Designing a minibinder against a bacterial HicB family protein

The surface this binder covers is a largely acidic stretch of a bacterial HicB family protein, running from one face of a helix across neighbouring strands and their loops. The binder is a 92-residue helical protein that starts with its first and second helices against this surface. All structures and outcomes here are computed, and none is measured in an assay.

Target sequence: MTTMLEYKGYLGSVDFSDEDEVFHGRLEFIRDLVTYEGTDARSLKQAFHEAVDDYLALCAEQGRTPDEPLKGSFNVRPGPDLHRRAMLFARRRGLNLNTVVSDALREYLDQKDRVAH

Starting binder: SIIAKIRRLLKRFRDKIRYLKRLIRELRKLKEEGEEERFRDLKEEAIYALDNQLSIVLELIEKYKNSSRDTRETFQKKKKQLKSLKYEVDQI

Predicted complex (target, then binder):
């Protein structure tokens, strides 16, 4: 189970650095490097909120659109056998590959969530 | 104020430099342990992050080119720090 912070739609990691003796993290699933650190849970959470706000303010000053995490597109390497099977399955049913993959992911995750809960 | 904005930007870069140094330590550990795929992925991620931050600091140098000498020199210092870290990552 991975713990992630959430604020204004951004997701942040939580790690501990033994050498630096701090908790720290970064915004996940965006291209910009946005980081934060704190000495305890409360200060880490506050630093995370400040880092998100600073990122958004910087984007605004630069006239850039902020990245949005997890916009529904990603890359996978299923290997040649599974790739071929998925393509043939899609073709036989008149579906595109994206639909087959999306349906399969939804079914798999829905099933696993029911079992886990 | 402009001074407060610059101070917050510098705090953000300080945190990023610390994070990037932690990434470099992890890269060296992965290389020593022979974790080739994880090393390759993390190195690519580190290079991407460094290029991203170099692009941002270059924009800030241009934006604040008419600011005080202290401000200009501070951003130039951050640029040098990022370039040094990128060189270090490239050499690992």
């Amino acid at each position: 189970m991975t713990t992630m912070l959430e604020y204004k739609g951004y997701l942040g990691s939580v790690d501990f650095s033994d050498e630096d003796e701090v908790f720290h993290g970064r915004l996940e699933f965006i291209r910009d490097l946005v980081t934060y650190e704190g000495t305890d849970a409360r200060s880490l959470k506050q630093a995370f909120h400040e880092a998100v706000d600073d990122y958004l303010a910087l984007c605004a000053e630069q006239g850039r659109t902020p990245d949005e995490p997890l916009k529904g597109s990603f890359n996978v390497r299923p290997g040649p056998d599974l790739h071929r099977r998925a393509m043939l399955f899609a073709r036989r049913r008149g579906l595109n590959l994206n639909t087959v993959v999306s349906d399969a992911l939804r079914e798999y995750l829905d099933q696993k969530d029911r079992v886990a809960h | 104020s402009i001074i407060a904005k610059i101070r917050r930007l510098l705090k953000r870069f300080r945190d990023k430099i610390r994070y990037l140094k932690r990434l470099i330590r992890e890269l060296r550990k992965l290389k020593e342990e022979g974790e080739e795929e994880r090393f390759r992925d993390l190195k690519e991620e580190a290079i991407y992050a460094l290029d991203n931050q170099l692009s941002i600091v270059l924009e800030l140098i241009e934006k604040y080119k008419n600011s005080s000498r202290d401000t200009r020199e501070t951003f130039q210092k951050k640029k040098k720090q990022l370039k040094s870290l990128k060189y270090e990552v490239d050499q690992i």

Each round makes several replacements in the best design so far, the incumbent, and compares the variant with it. Because replacements arrive together, none can take sole credit or blame. Target residues are always labelled as such, and all others belong to the binder.

Q: What is the predicted verdict on L9Q/R12E/R18N, all in the first helix?

A: Very unfavourable, with much weaker predicted binding and no reliable pose. In the incumbent, R12 forms a salt bridge with target D54 and a hydrogen bond to the backbone of target T35, R18 pairs with target E37, and L9 only grazes target L58. Removing positive charge and putting glutamate beside an aspartate plausibly works against this acidic surface.

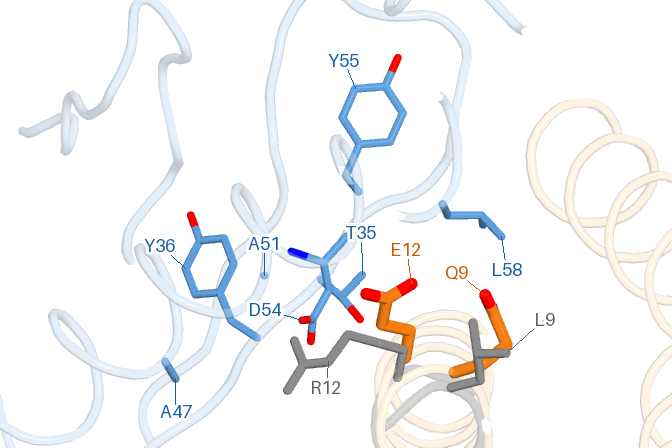
R12E and L9Q overlaid on the earlier pose near target T35, D54 and L58, with old side chains gray, new ones orange and target residues blue. The close-ups each come from a single predicted structure, whose polar contacts are dashed; the description keeps to bonds found in a majority of the models.

Q: How does R12H/R25K/A49S affect predicted affinity?

A: It has no discernible effect, so the incumbent stays. H12 gives up the salt bridge and backbone bond, but still packs against target A51 and D54 and hydrogen-bonds to the latter. K25 pairs with target E19, though no longer with target D20, and S49 in the second helix still touches target L33. These partial substitutes apparently suffice.

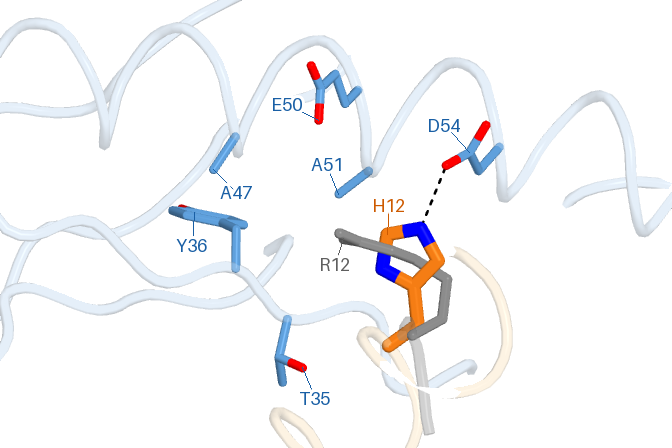
R12H beside target T35, A51 and D54.

Q: How does D15Y/R18N alter the way the binder recognises the target?

A: Predicted recognition worsens. Y15 removes a negative charge near target E37 and lies against target T35, Y36 and E37, which looks helpful. N18, however, offers target E37 only a hydrogen bond in place of a salt bridge, and that loss may outweigh the added packing.

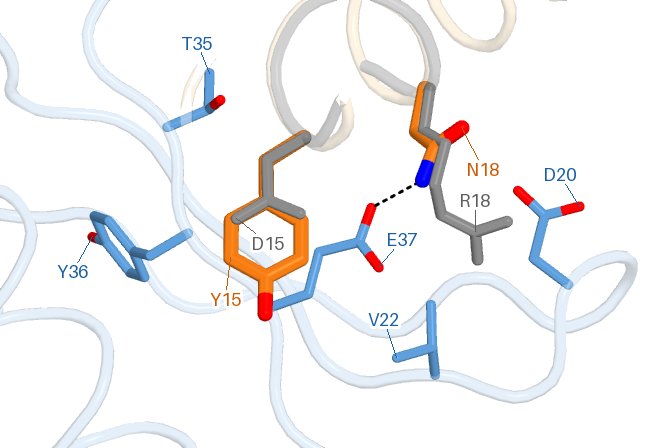
D15Y and R18N beside target T35, Y36 and E37.

Q: Is R22H/Y64K expected to bind worse than the incumbent?

A: Yes, far worse. H22 still rests on target H24 but loses arginine's salt bridges to target D20 and E37, probably because it is shorter and mostly uncharged. In the second helix, K64 loses tyrosine's faint contact with target E61. R12 also lets go of the target backbone.

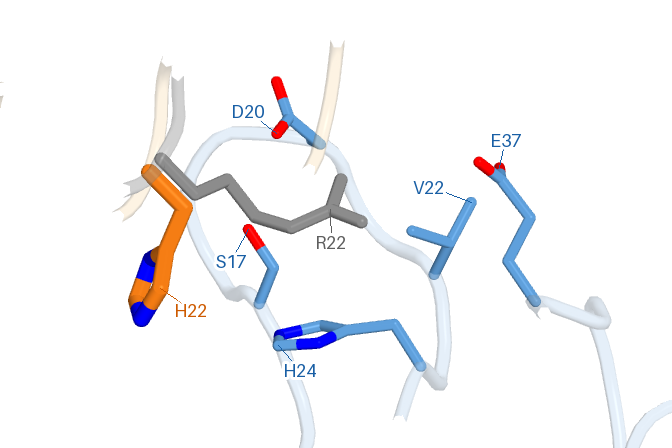
R22H beside target D20, H24 and E37.

Q: What does Y19E/R22V do to predicted affinity?

A: It lowers it sharply, and the model cannot place the binder with confidence. Y19 normally spreads its ring over target R26, L33 and T35. Glutamate lacks that broad face, and valine cannot reproduce the salt bridges of R22, so both packing and charge pairing probably suffer.

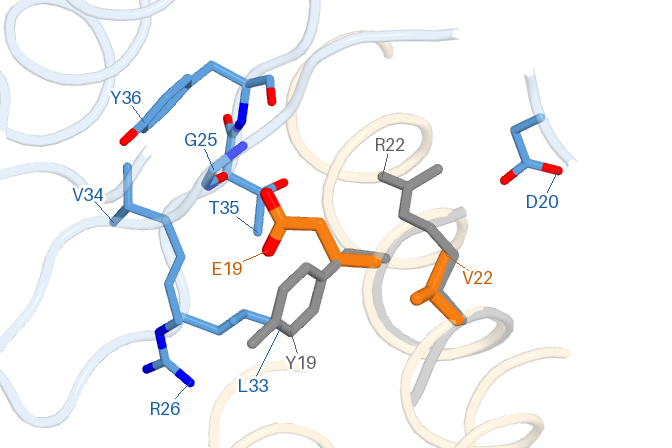
R22V and Y19E overlaid on the earlier pose near target D20, R26, L33 and T35.

Q: Does R8Q/Y19H/L20N make a better binder in the model?

A: No, a much worse one, with no dependable pose. Glutamine removes the charge that R8 pairs with target D54. The other replacements put smaller or more polar groups where Y19 and L20 cover target L33, which may leave that hydrophobic side chain poorly buried.

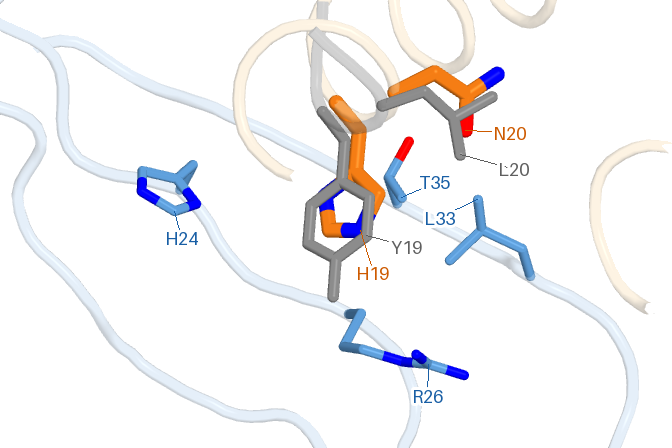
Y19H and L20N with target R26, L33 and T35.

Q: What is the computed verdict on R12V/R25F/N52G?

A: Strongly unfavourable, and the pose is uncertain. Valine and phenylalanine cannot make the salt bridges of R12 to target D54 and R25 to target E19 and D20. Glycine removes the side chain that hydrogen-bonds to target D32, and may also loosen the second helix.

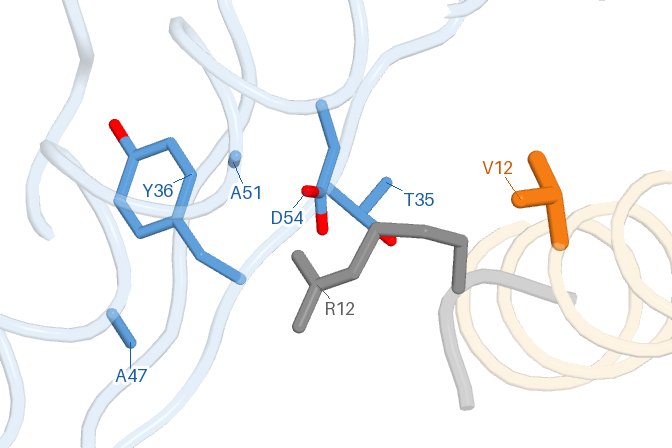
R12V with target T35, A51 and D54.

Q: What effect is L9Y/L20Y predicted to have on affinity?

A: Affinity decreases greatly. Like the leucines, Y9 only brushes target L58 and Y20 packs on target L33. The binder shifts, however, and R12 moves toward target L58, losing its packing on target A51 and D54 and its bond to the target backbone. The larger rings may disturb how the helix sits.

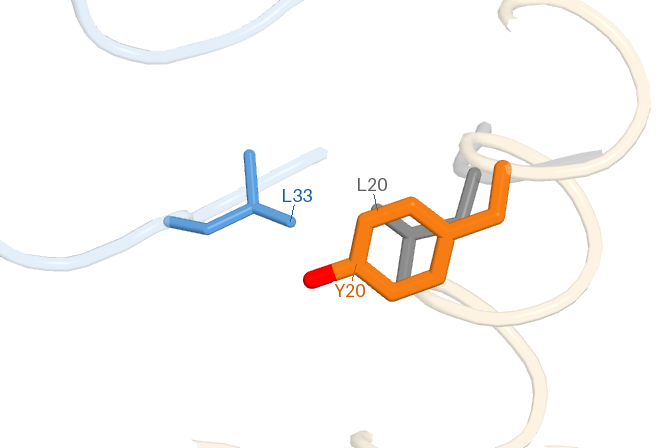
L20Y beside target L33.

Q: How does R8Q/L9Y change modelled recognition?

A: It becomes far poorer. Q8 still touches target D54, but a hydrogen bond replaces the salt bridge. Y9 finds no lasting partner, and R12 again loses the backbone of target T35. Less charge and unused bulk could both contribute.

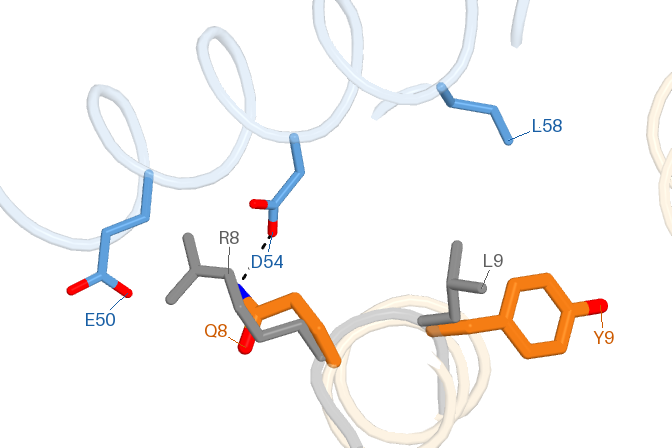
R8Q and L9Y near target D54 and L58.

Q: Is R8E/L9F/E59I predicted to be worse than the incumbent?

A: Yes, by a wide margin. E8 puts like charge beside target D54, F9 makes no stable contact, and I59 in the second helix drops the hydrogen bond to target Q62. R12 picks up target E50 but leaves target A51 and T35. Repulsion is a likely part of the cost.

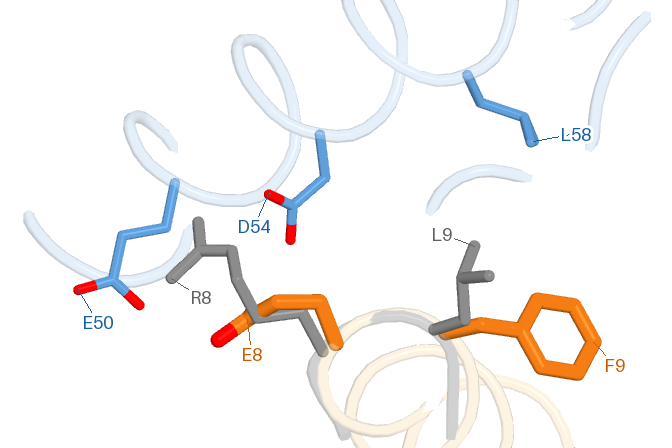
R8E and L9F near target E50, D54 and L58.

Q: What happens to expected affinity with R25N/I56L/L60V?

A: It falls. N25 has only a hydrogen bond to target E19, where arginine makes salt bridges with the acidic loop. In the second helix, L56 preserves packing on target L58, while V60 loses a marginal contact with it. The missing charge is a plausible cause, although Q53 also loses its bond to the backbone of target L33.

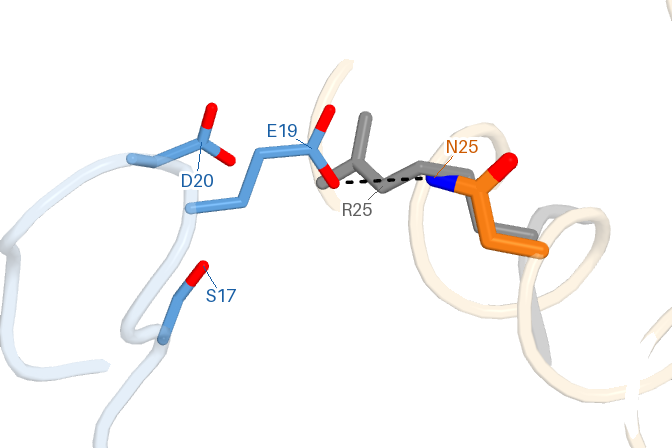
R25N beside target E19 and D20.

Q: Does D15S/L60K/Y64I improve predicted binding?

A: No, it weakens it. S15 removes the like charge near target E37 and hydrogen-bonds to target T35, K60 gains a salt bridge to target E61, and I64 makes no lasting contact. Meanwhile K5 loses target E61 and R12 loses its backbone bond, so the new contacts may come at the expense of existing ones.

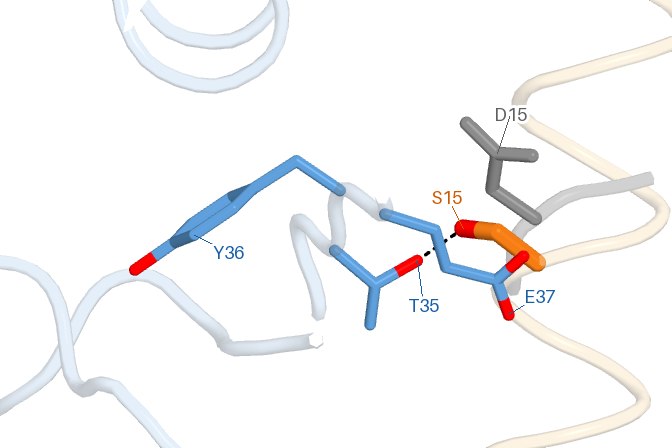
D15S beside target T35 and E37.

Q: What is the model's verdict on R22K/R25G/Y64I?

A: Unfavourable, with weaker predicted binding. None of the new residues holds a steady contact, so the salt bridges to target E19 and D20 disappear. The pose shifts, taking K5 from target E61 to target D54. Lysine keeps the charge at position 22, but in this combination it does not stand in for arginine.

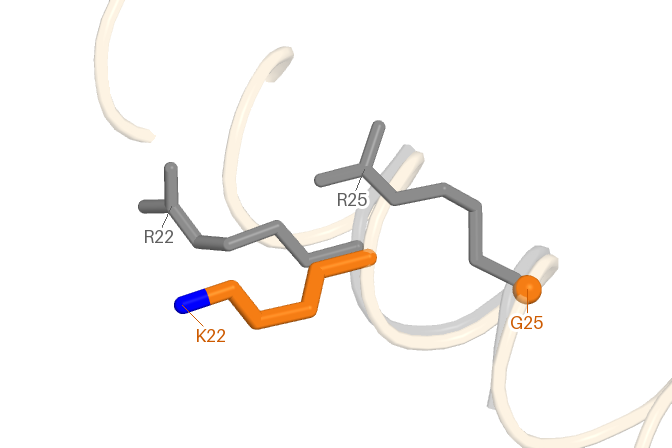
R22K and R25G, with the old binder overlaid on the new pose and no target residue near enough to draw.

Q: How does R22L/R25Q/Q53M affect computed affinity?

A: Affinity drops steeply, and no trustworthy pose emerges. Neutral side chains replace the arginines facing target E19, D20 and E37, and methionine cannot repeat the hydrogen bond from Q53 to the backbone of target L33. That end of the interface probably loses its anchoring.

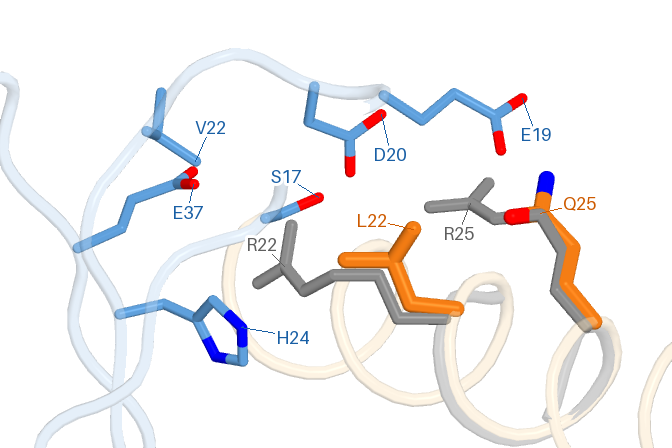
R22L and R25Q overlaid on the earlier pose near target E19, D20, H24 and E37.

Q: How does K5R/T74N alter predicted recognition?

A: Recognition improves, and this variant becomes the incumbent. R5 keeps the salt bridge to target E61 and packs on target A57, whereas lysine packs on target E61 itself. Arginine's broader tip may suit the target helix better. Position 74, in the third helix, has no steady target contact before or after, so contacts cannot explain any part it plays.

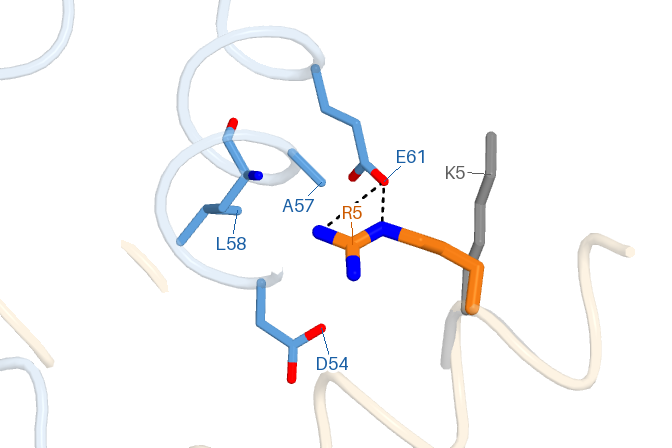
K5R beside target A57 and E61.

Q: Is L9R/D15L/A49L expected to bind worse than the incumbent?

A: No, it is predicted to bind better, and these replacements are carried forward alongside K5R/T74N. R9 packs on target L58, which leucine only grazes, and brings positive charge to an acidic helix. L15 keeps a backbone hydrogen bond to target T35 and packs against target E37 without aspartate's repulsion. L49, like alanine, touches target L33.

R8 gains a salt bridge to target E61, and K11 one to target E50, while hydrogen bonds from K16 to target L33 and N52 to target D32 are lost. Better charge matching plausibly outweighs the losses.

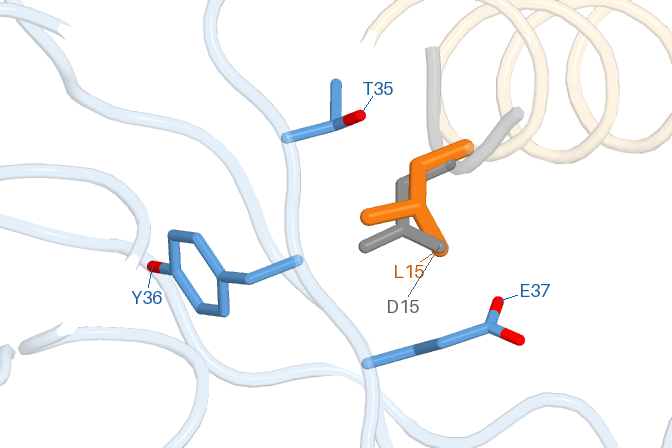
D15L beside target T35, Y36 and E37.

Q: What does R8Q/K11G/R12A do to modelled affinity?

A: It lowers it greatly. Q8 trades salt bridges with target D54 and E61 for a hydrogen bond to target D54, G11 abandons target E50, and A12 hardly reaches the target. R9 and K63 pick up salt bridges on the acidic helix, but apparently cannot compensate.

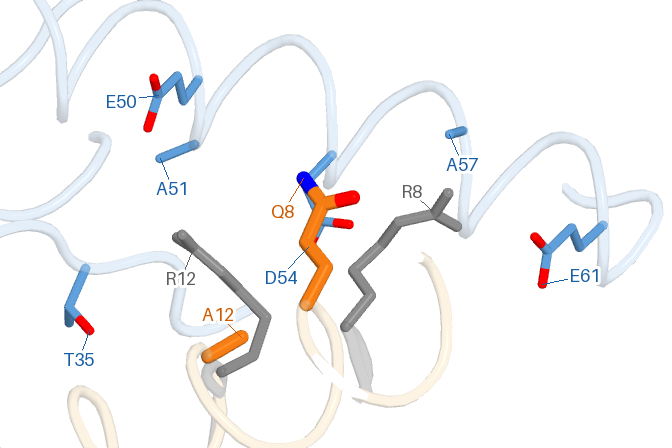
R8Q and R12A near target T35, D54 and E61.

Q: Does L15F/R22A make this a better predicted binder?

A: No, a far worse one, without a credible pose. Alanine cannot supply the packing of R22 on target H24 or its salt bridges to target D20 and E37. Phenylalanine might also crowd the spot where L15 meets target E37.

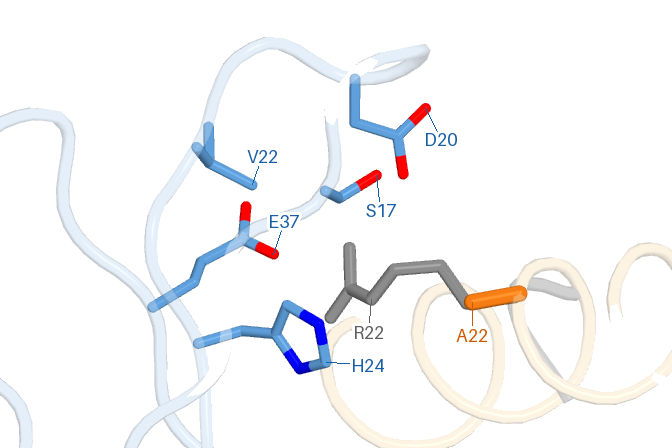
R22A overlaid on the earlier pose near target D20, H24 and E37.

The best design overall carries K5R/L9R/D15L/A49L/T74N. It is predicted to bind better than the starting design, with a confidently modelled interface.

Final binder: SIIARIRRRLKRFRLKIRYLKRLIRELRKLKEEGEEERFRDLKEEAIYLLDNQLSIVLELIEKYKNSSRDTRENFQKKKKQLKSLKYEVDQI

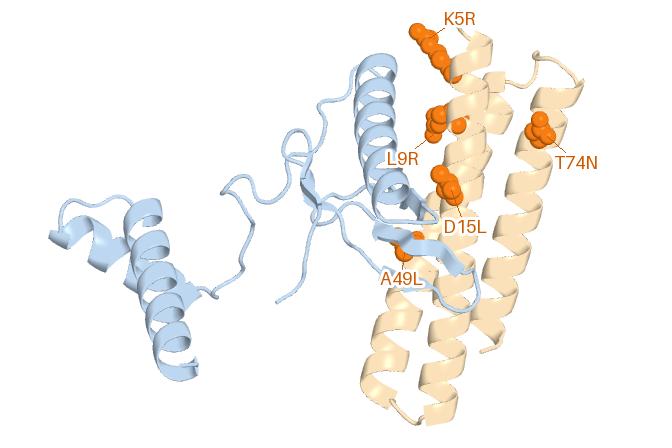
The whole final complex, with the target pale blue, the binder pale orange and the side chains that differ from the start as orange spheres.

The predictions favor long, positively charged side chains along the binder's first helix. R5, R8, K11 and R12 meet the acidic target helix at E50, D54 and E61, with R9 against target L58. R18, R22 and R25 meet target E37, D20 and E19. Every variant replacing R8, R18 or R22 fares worse, though always with other changes present. Histidine at 12 and lysine at 25 are tolerated together, probably because each keeps an acidic partner.

Between these charged groups, the predictions favor packing: leucine at 15 against target E37, tyrosine at 19 across target R26, L33 and T35, and leucine at 49 on target L33. Acid has a place opposite positive charge, where E45 pairs with target R26. The changes to avoid, judging from the combinations tried, are acidic residues at 8 or 12, aromatic rings at 9, smaller polar residues at 19, and stripping charge from the side chains that face the target's acidic loop.